# Comparing antibody variants against a viral SUI1 homolog

The target was a homolog of the translation factor SUI1 from Megamimivirinae, possibly a single domain of the protein. Its site combined a beta-sheet face, an adjoining loop and the edge of a helix.

Target sequence: MLNRIIYDPFNDGLDTEQHFEKIHIKTKQRTKTKSITIIENIPEKIDLKLFLKKLKYTFHCSGSIQQNYDDDSKFIQLSGDHRELVKNFLIKNSIVKESNIVMHGY

Starting antibody Fv: VH: QVQLVQSGAEVKKPGASVKVSCKASGYTFTSFPIHWVRQAPGQGLEWMGYIVPKKGKTKYNEKFRGKATMTSDTSASTAYMELSSLRSDDTAVYYCARIPEYSNLFEYWGQGTTVTVSS VL: DIVMTQSPSTLSASVGDRVTITCKASQDISENLAWYQQKPGKAPKLLISDADDLESGVPSRFSGSGSGTEFTLTISSLQPDDFATYFCQQGEEIPLTFGQGTKLEIK

Structure prediction before any mutation:
């Protein structure tokens, strides 16, 4: 399952960024001392449960899959500020190009 | 300050219906779902469902489908829950509640509305 | 549905005691657990979110711990205001579910 997340062979013949929704990575302050990392617009072909499991293992953090009440879209929420680590993970594992990642919450 | 203010206690006969209101203030009403939780006398808490005021979208705990109908009036910043075909085991305190932006844990609660169903 | 089981159902203790309440989930909920305090005639009050995150205004004698399936609420030195009923609640998936409650009584 994780191998399918890392590589999508059906995407190799159509390379236009205008058709590709960008992944958004942002930080929010949950409490005075705790922050969370939010990963939105994850492509539908990615298995969110396996992706979350790998992120939690790799970053030694807790996390969950959440659902946006407005449009039922799903996103990943991780404990702590892992924005840079998530970006590097996505690029290193060839999940998306850096140009398709939007960073927020500086 | 976020506040949820509920309508007053109701006494009903079996077979009647009741509509409980939950007026929200101190935040943008359309930005958060309103959840409903019940507590029968001397018992624990049961999640009943939610309404998303922006779209009117609802999600019900299957236990309460057909019993509860959740609606909202965005112009009044008010959520409603109607209970139909009341029975004595519908006697409970009913709470509206709101989650924070990024969790399913209830930070804000209404004061509760006692519904008593008796002959 | 995720079943939340609290123990004990009733706990008798004296002012100054250290008390511990346990909550077990029927499946992994990570840290998506809340603890509530409820006094008679009042709505529940959120004490702890995300298993161990103390809510603003809650006394530091309250603490939470755990992850996965097993969680605890600890009151380090019981005060008179702490005699109440305590509930845990999982926020991992719908339907959201609560433990059956633990009534903390004066000994």

Numbering runs sequentially along each chain, not by an antibody scheme. Antibody residues are marked heavy or light, and all other numbered residues are the target's. Every structure and shift in binding below came from computation, not experiment.

## 1. Heavy 102, light 32 and 53

The first variant changed Y to W at heavy position 102, N to S at light 32 and D to L at light 53. Heavy Y102, in CDR-H3, had rested against K28, I36, I38 and F75, with a backbone hydrogen bond to Q77. Light N32 had grazed S64 and Q66, and light D53 had leaned on K34.

The variant underperformed the start in silico. No reliable pose emerged, so crowding by the larger tryptophan was only one possible cause.

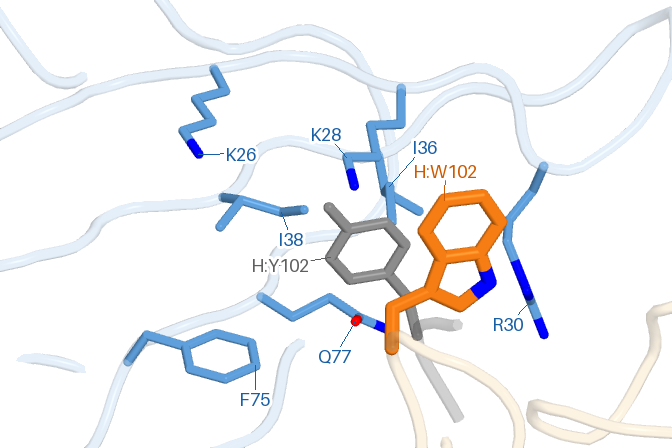
Y to W at heavy 102, with the old side chain gray, the new one orange and target residues, including K28, I38 and F75, blue. Dashes in these pictures mark polar contacts in a single prediction; only those that persist from model to model count as bonds in the text.

## 2. Heavy 102

Changing Y to F at heavy position 102 removed only the hydroxyl from the ring lying against K28, I36, I38 and F75.

The predicted effect was negative, and the antibody could not be placed with confidence. This suggested that a purely hydrophobic ring was a poorer match for a patch mixing nonpolar and charged side chains.

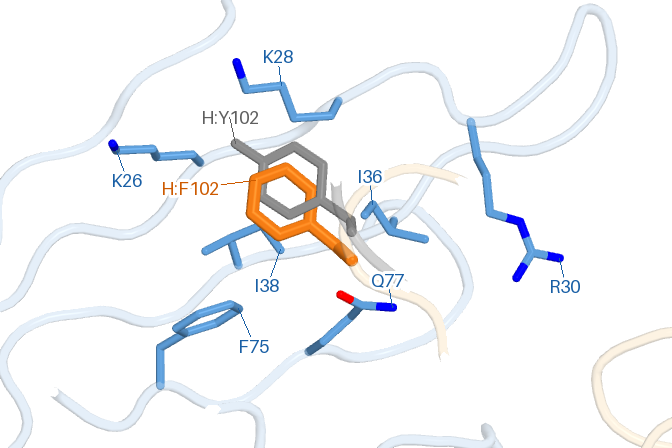
Y to F at heavy 102, near K26, K28 and I38.

## 3. Heavy 102

The same ring, with its packing and backbone bond to Q77, was changed from Y to H at heavy position 102.

The predicted effect was about neutral, and tyrosine stayed. Histidine kept only the packing against K28 and I38, so a modestly sized ring with a polar group may have mattered more than broad coverage.

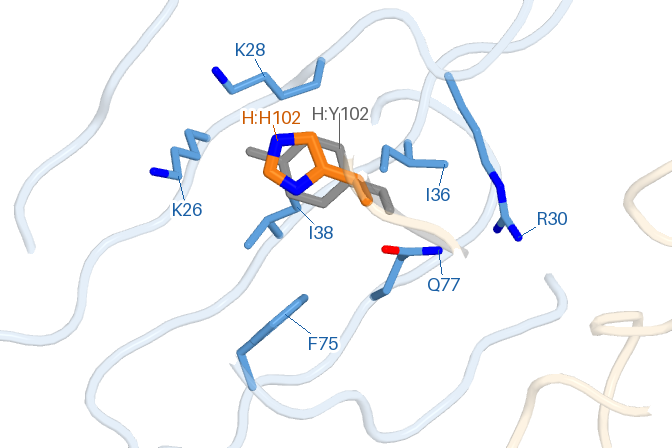
Y to H at heavy 102, near K28, I38 and Q77.

## 4. Light 92

In CDR-L3, E became N at light position 92, where glutamate had only brushed S64.

This variant outperformed the start in silico and became the best design so far. Asparagine merely skimmed S64, I65 and Q66, while heavy Y102 lost touch with F75. Those contacts did not explain the gain, though a shorter, neutral side chain may have been easier to accommodate.

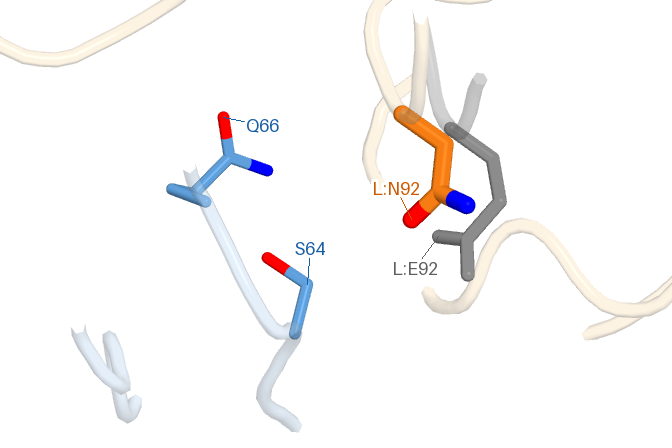
E to N at light 92, beside S64 and Q66.

## 5. Heavy 50 and 102

This variant paired Y to A at heavy position 50 with Y to F at heavy 102. Heavy Y50, in CDR-H2, had pressed against Y69. Heavy Y102 had covered K28, I36 and I38, with a backbone bond to R30.

The pair had a negative predicted effect. Alanine still reached Y69, and phenylalanine added F75 packing and bonded through the backbone to Q77. However, heavy H35 and heavy K57 lost hydrogen bonds to Y69. A loosened pocket or the missing hydroxyl at heavy 102 could have been responsible.

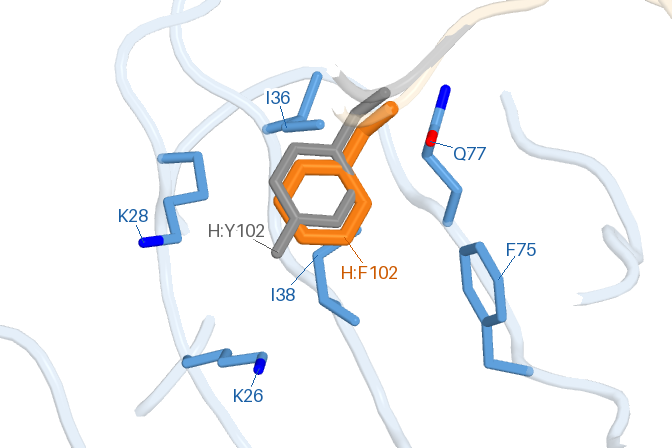
Y to F at heavy 102, among K28, I36, I38 and F75.

## 6. Light 92

N was changed to P at light position 92, which had lightly touched S64, I65 and Q66.

In silico, this underperformed the best design so far. Proline grazed only I65, although heavy Y102 regained F75. Losing the polar amide or constraining the loop may have been the cost.

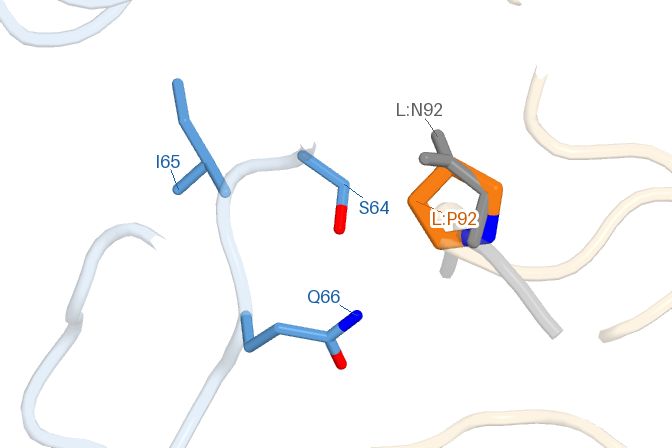
N to P at light 92, beside S64, I65 and Q66.

## 7. Heavy 101, 102 and 104

CDR-H3 received E to Q at heavy position 101, Y to F at heavy 102 and N to L at heavy 104. The glutamate had lacked a steady partner, the tyrosine had covered K28, I36 and I38, and the asparagine had hydrogen-bonded to Q66 and Y69.

The predicted effect was strongly negative, with no dependable pose. Leucine cannot form side-chain hydrogen bonds, which plausibly compounded the penalty already seen for phenylalanine.

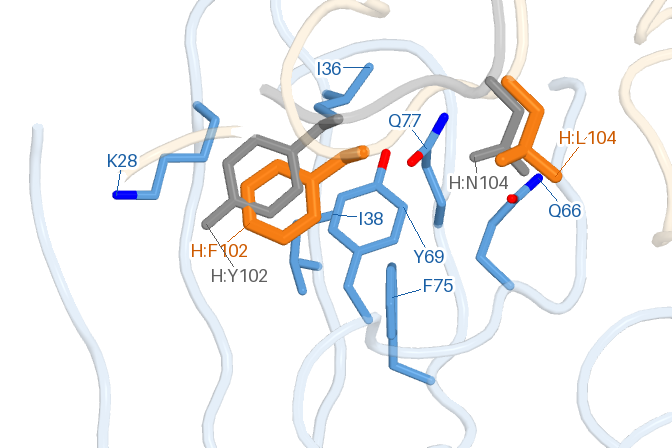
Y to F at heavy 102 and N to L at heavy 104, with K28, Q66 and Y69.

## 8. Heavy 99, 100 and 103

CDR-H3 next received I to P at heavy position 99, P to Q at heavy 100 and S to D at heavy 103. The isoleucine had contacted Y69, the proline had lacked a steady partner, and the serine had grazed R30.

The combination outperformed the best design so far in silico and was carried forward. Proline kept the Y69 contact, glutamine lay against R30, and aspartate formed a salt bridge with R30 and a backbone bond to Y69. Heavy E101 gained a salt bridge with K28 and a backbone bond to R30, while heavy N104 lost its Q66 bond and light D52 its K34 bridge. Moving the proline may have reshaped the loop toward the basic patch, but no change was isolated.

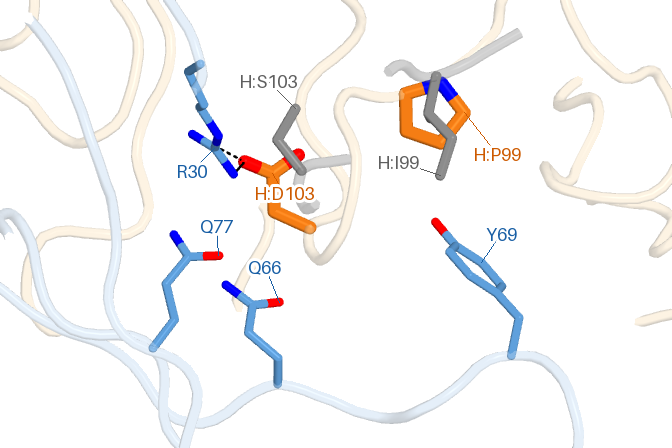
S to D at heavy 103 and I to P at heavy 99, with R30 and Y69.

## 9. Heavy 33 and 50, light 30

The changes were P to G at heavy position 33, Y to D at heavy 50 and S to P at light 30. Both heavy residues had flanked Y69, and the serine had sat against S64.

This variant underperformed by a wide margin in silico and gave no trustworthy pose. Glycine and aspartate probably stripped nonpolar surface from the Y69 pocket, though the new proline could also have contributed.

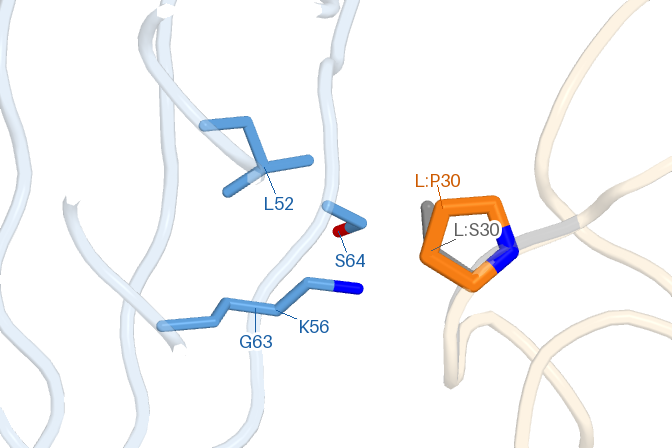
S to P at light 30, laid onto the earlier design's pose near K56, G63 and S64.

## 10. Heavy 103, light 32

Here D returned to S at heavy position 103, and N became V at light 32, in CDR-L1. The aspartate had bridged to R30, and the asparagine had skimmed S64, I65 and Q66.

The predicted effect was positive, and both changes were kept. Serine retained the backbone bond to Y69, while valine brushed S64 and Q66. Heavy Q100 gained a hydrogen bond to R30, and heavy Y102 a backbone bond to Q77. These may have offset the lost salt bridge, although neither change could be credited alone.

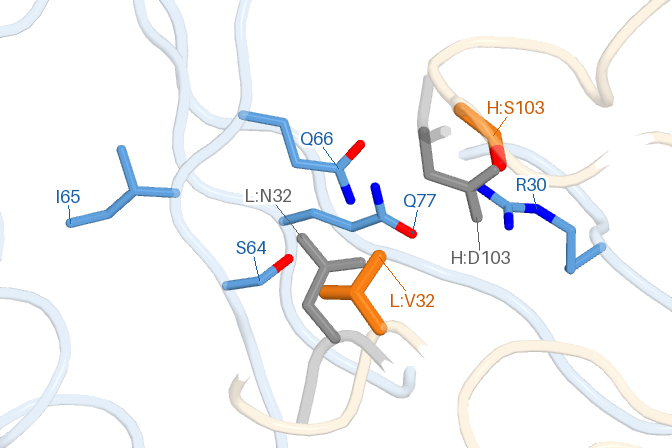
D to S at heavy 103 and N to V at light 32, with R30, S64 and Q66.

## 11. Heavy 50 and 102

This variant combined Y to N at heavy position 50 with Y to V at heavy 102. The first ring had bordered Y69. The second had contacted K28, I38 and F75 and hydrogen-bonded to K26 and, through the backbone, Q77.

A large negative effect was predicted, and the pose was uncertain. Removing both rings likely weakened two separate packing sites at once.

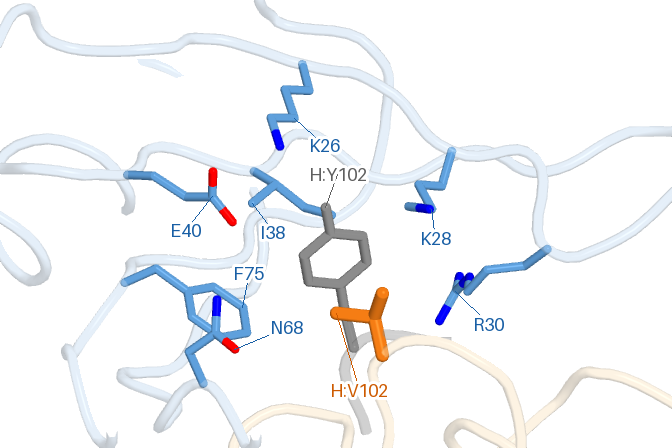
Y to V at heavy 102, near K26, K28, I38 and F75.

## 12. Heavy 50, 99 and 101

Y became S at heavy position 50, P became A at heavy 99, and E became L at heavy 101. The first two had packed around Y69, while the glutamate had paired with K28 and made a backbone bond to R30.

The result greatly underperformed in silico, without a credible pose. Smaller side chains around Y69 and the missing charge opposite K28 were both plausible causes.

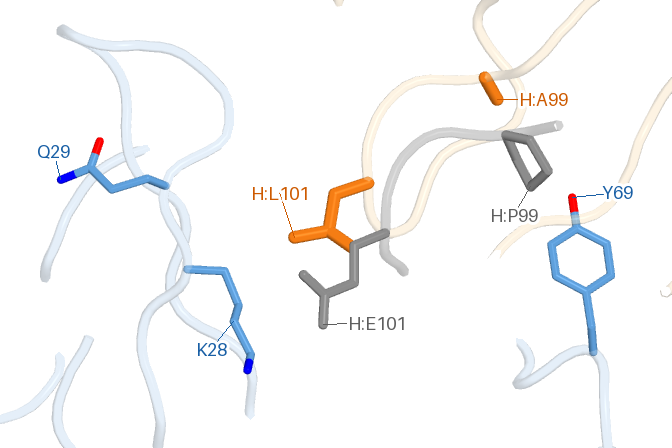
E to L at heavy 101 and P to A at heavy 99, with K28 and Y69.

## 13. Heavy 99 and 100, light 31

P returned to I at heavy position 99 and Q to P at heavy 100, alongside E to D at light 31. The heavy residues had contacted Y69 and R30, respectively. Light E31 had bridged to K56, rested on S62 and bonded to the G63 backbone.

The predicted effect was sharply negative. Isoleucine still met Y69, but proline had no steady partner and aspartate only grazed R30 and S62. Heavy E101 lost its K28 and R30 contacts, supporting the idea that the two preceding residues positioned it.

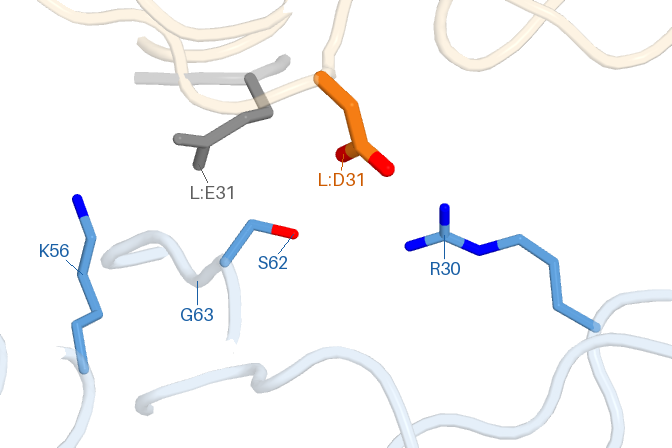
E to D at light 31, with R30, K56, S62 and G63.

## 14. Heavy 100 and 103, light 55

This variant changed Q to D at heavy position 100, S to W at heavy 103 and E to Q at light 55. The glutamine had bonded to R30, the serine had made a backbone bond to Y69, and the glutamate had lacked steady contact.

It underperformed heavily in silico. Tryptophan lay against R30, Q66 and Q77, aspartate scarcely reached R30, and light Q55 remained unengaged. The pose shifted, adding light-chain contacts with K56 and G63 but separating heavy P99 from Y69 and heavy E101 from K28. Tryptophan's bulk may have forced that movement.

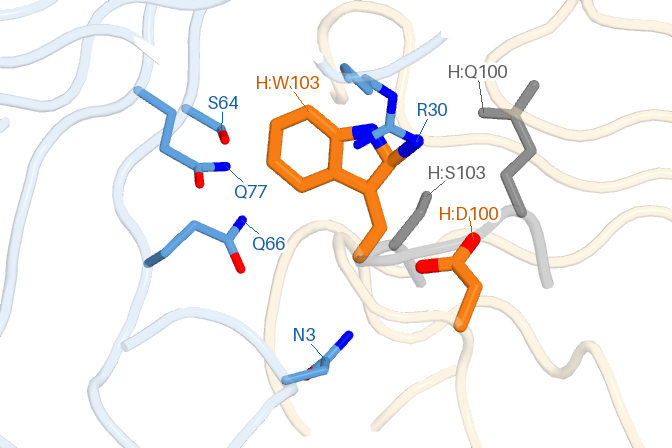
S to W at heavy 103 and Q to D at heavy 100, with R30, Q66 and Q77.

## 15. Light 31, 32 and 92

The changes were E to D at light position 31, V to T at light 32 and N to E at light 92. The glutamate had engaged K56, S62 and G63, the valine had brushed S64 and Q66, and the asparagine had grazed I65.

Their predicted effect was negative. Aspartate hydrogen-bonded to S62 but lost K56 and G63, probably for lack of reach. The other two made only faint contacts, and heavy Y102 lost its Q77 bond. Restoring light E92, disfavored in variant 4, may also have hurt.

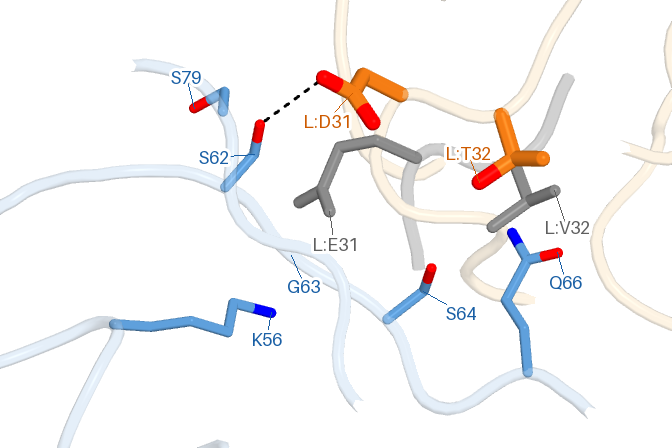
E to D at light 31 and V to T at light 32, with K56, S62 and S64.

## 16. Heavy 57, light 30

K became H at heavy position 57, and S became N at light 30. The lysine had bridged to D72 and bonded to the Y69 backbone, while the serine had touched S64.

The variant underperformed in silico. Histidine hardly reached Y69 or D72. Asparagine kept S64 and gained a hydrogen bond to K56, but light E31 lost its G63 bond. Losing lysine's length and charge plausibly outweighed the new bond.

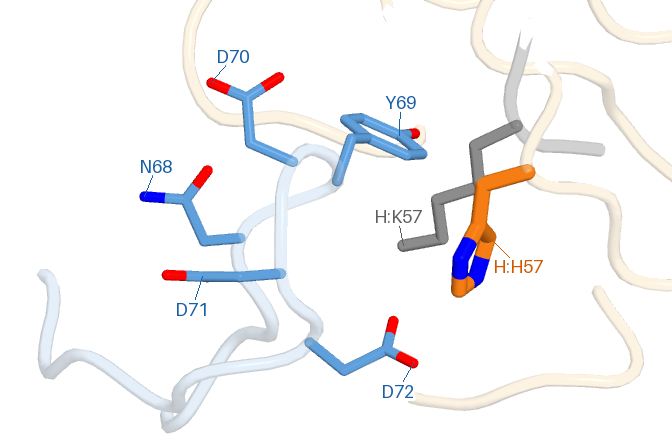
K to H at heavy 57, beside Y69, D70, D71 and D72.

## 17. Light 32 and 96

V returned to N at light position 32, and L became I at light 96. The valine had skimmed S64 and Q66, and the leucine had made no steady target contact.

The predicted effect was negative. Asparagine hydrogen-bonded to S64 and isoleucine stayed unengaged, but light S30 lost S64 and light E31 lost K56 and G63. Valine may have helped position its neighbors, although an indirect effect from light 96 remained possible.

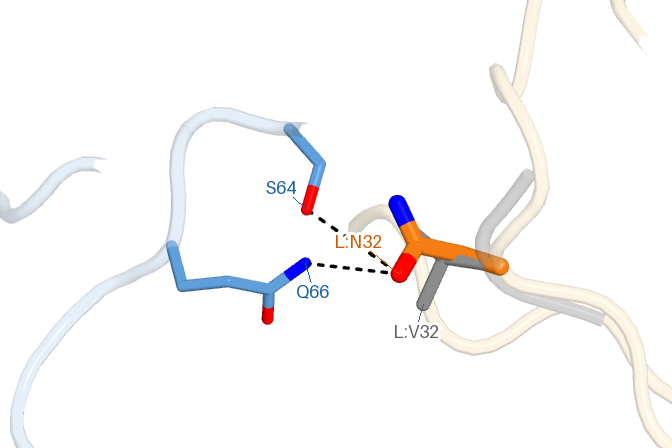
V to N at light 32, beside S64 and Q66.

## What the predictions favored

Variant 10 was the overall best and far outperformed the start in silico. It carried I to P at heavy 99, P to Q at heavy 100, N to V at light 32 and E to N at light 92.

Final sequence: VH: QVQLVQSGAEVKKPGASVKVSCKASGYTFTSFPIHWVRQAPGQGLEWMGYIVPKKGKTKYNEKFRGKATMTSDTSASTAYMELSSLRSDDTAVYYCARPQEYSNLFEYWGQGTTVTVSS VL: DIVMTQSPSTLSASVGDRVTITCKASQDISEVLAWYQQKPGKAPKLLISDADDLESGVPSRFSGSGSGTEFTLTISSLQPDDFATYFCQQGNEIPLTFGQGTKLEIK

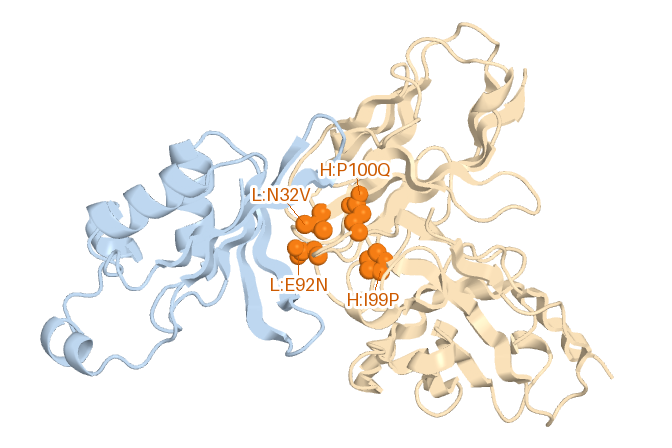
The final complex, with the target pale blue, the antibody pale orange and side chains differing from the start as orange spheres.

The predictions favored enclosing Y69 with heavy P33, Y50, V52 and P99, backed by hydrogen bonds from heavy H35 and heavy N104. Over K28 and I38, they preferred a ring with a polar group at heavy 102, with histidine about matching tyrosine in the starting design.

Complementary charges surrounded these anchors. Heavy E101 faced K28, heavy K57 and K59 faced D72, and light E31, D50 and D53 faced K56, R30 and K34, respectively. The best combination also had glutamine at heavy 100 to bond with R30, a small serine at heavy 103, valine at light 32 and neutral asparagine at light 92.

The predictions argued directly against phenylalanine at heavy 102 and glutamate or proline at light 92. From combined changes only, they also discouraged shrinking heavy 50, enlarging heavy 103, making heavy 104 nonpolar, shortening light 31 and removing the charge at heavy 57 or 101.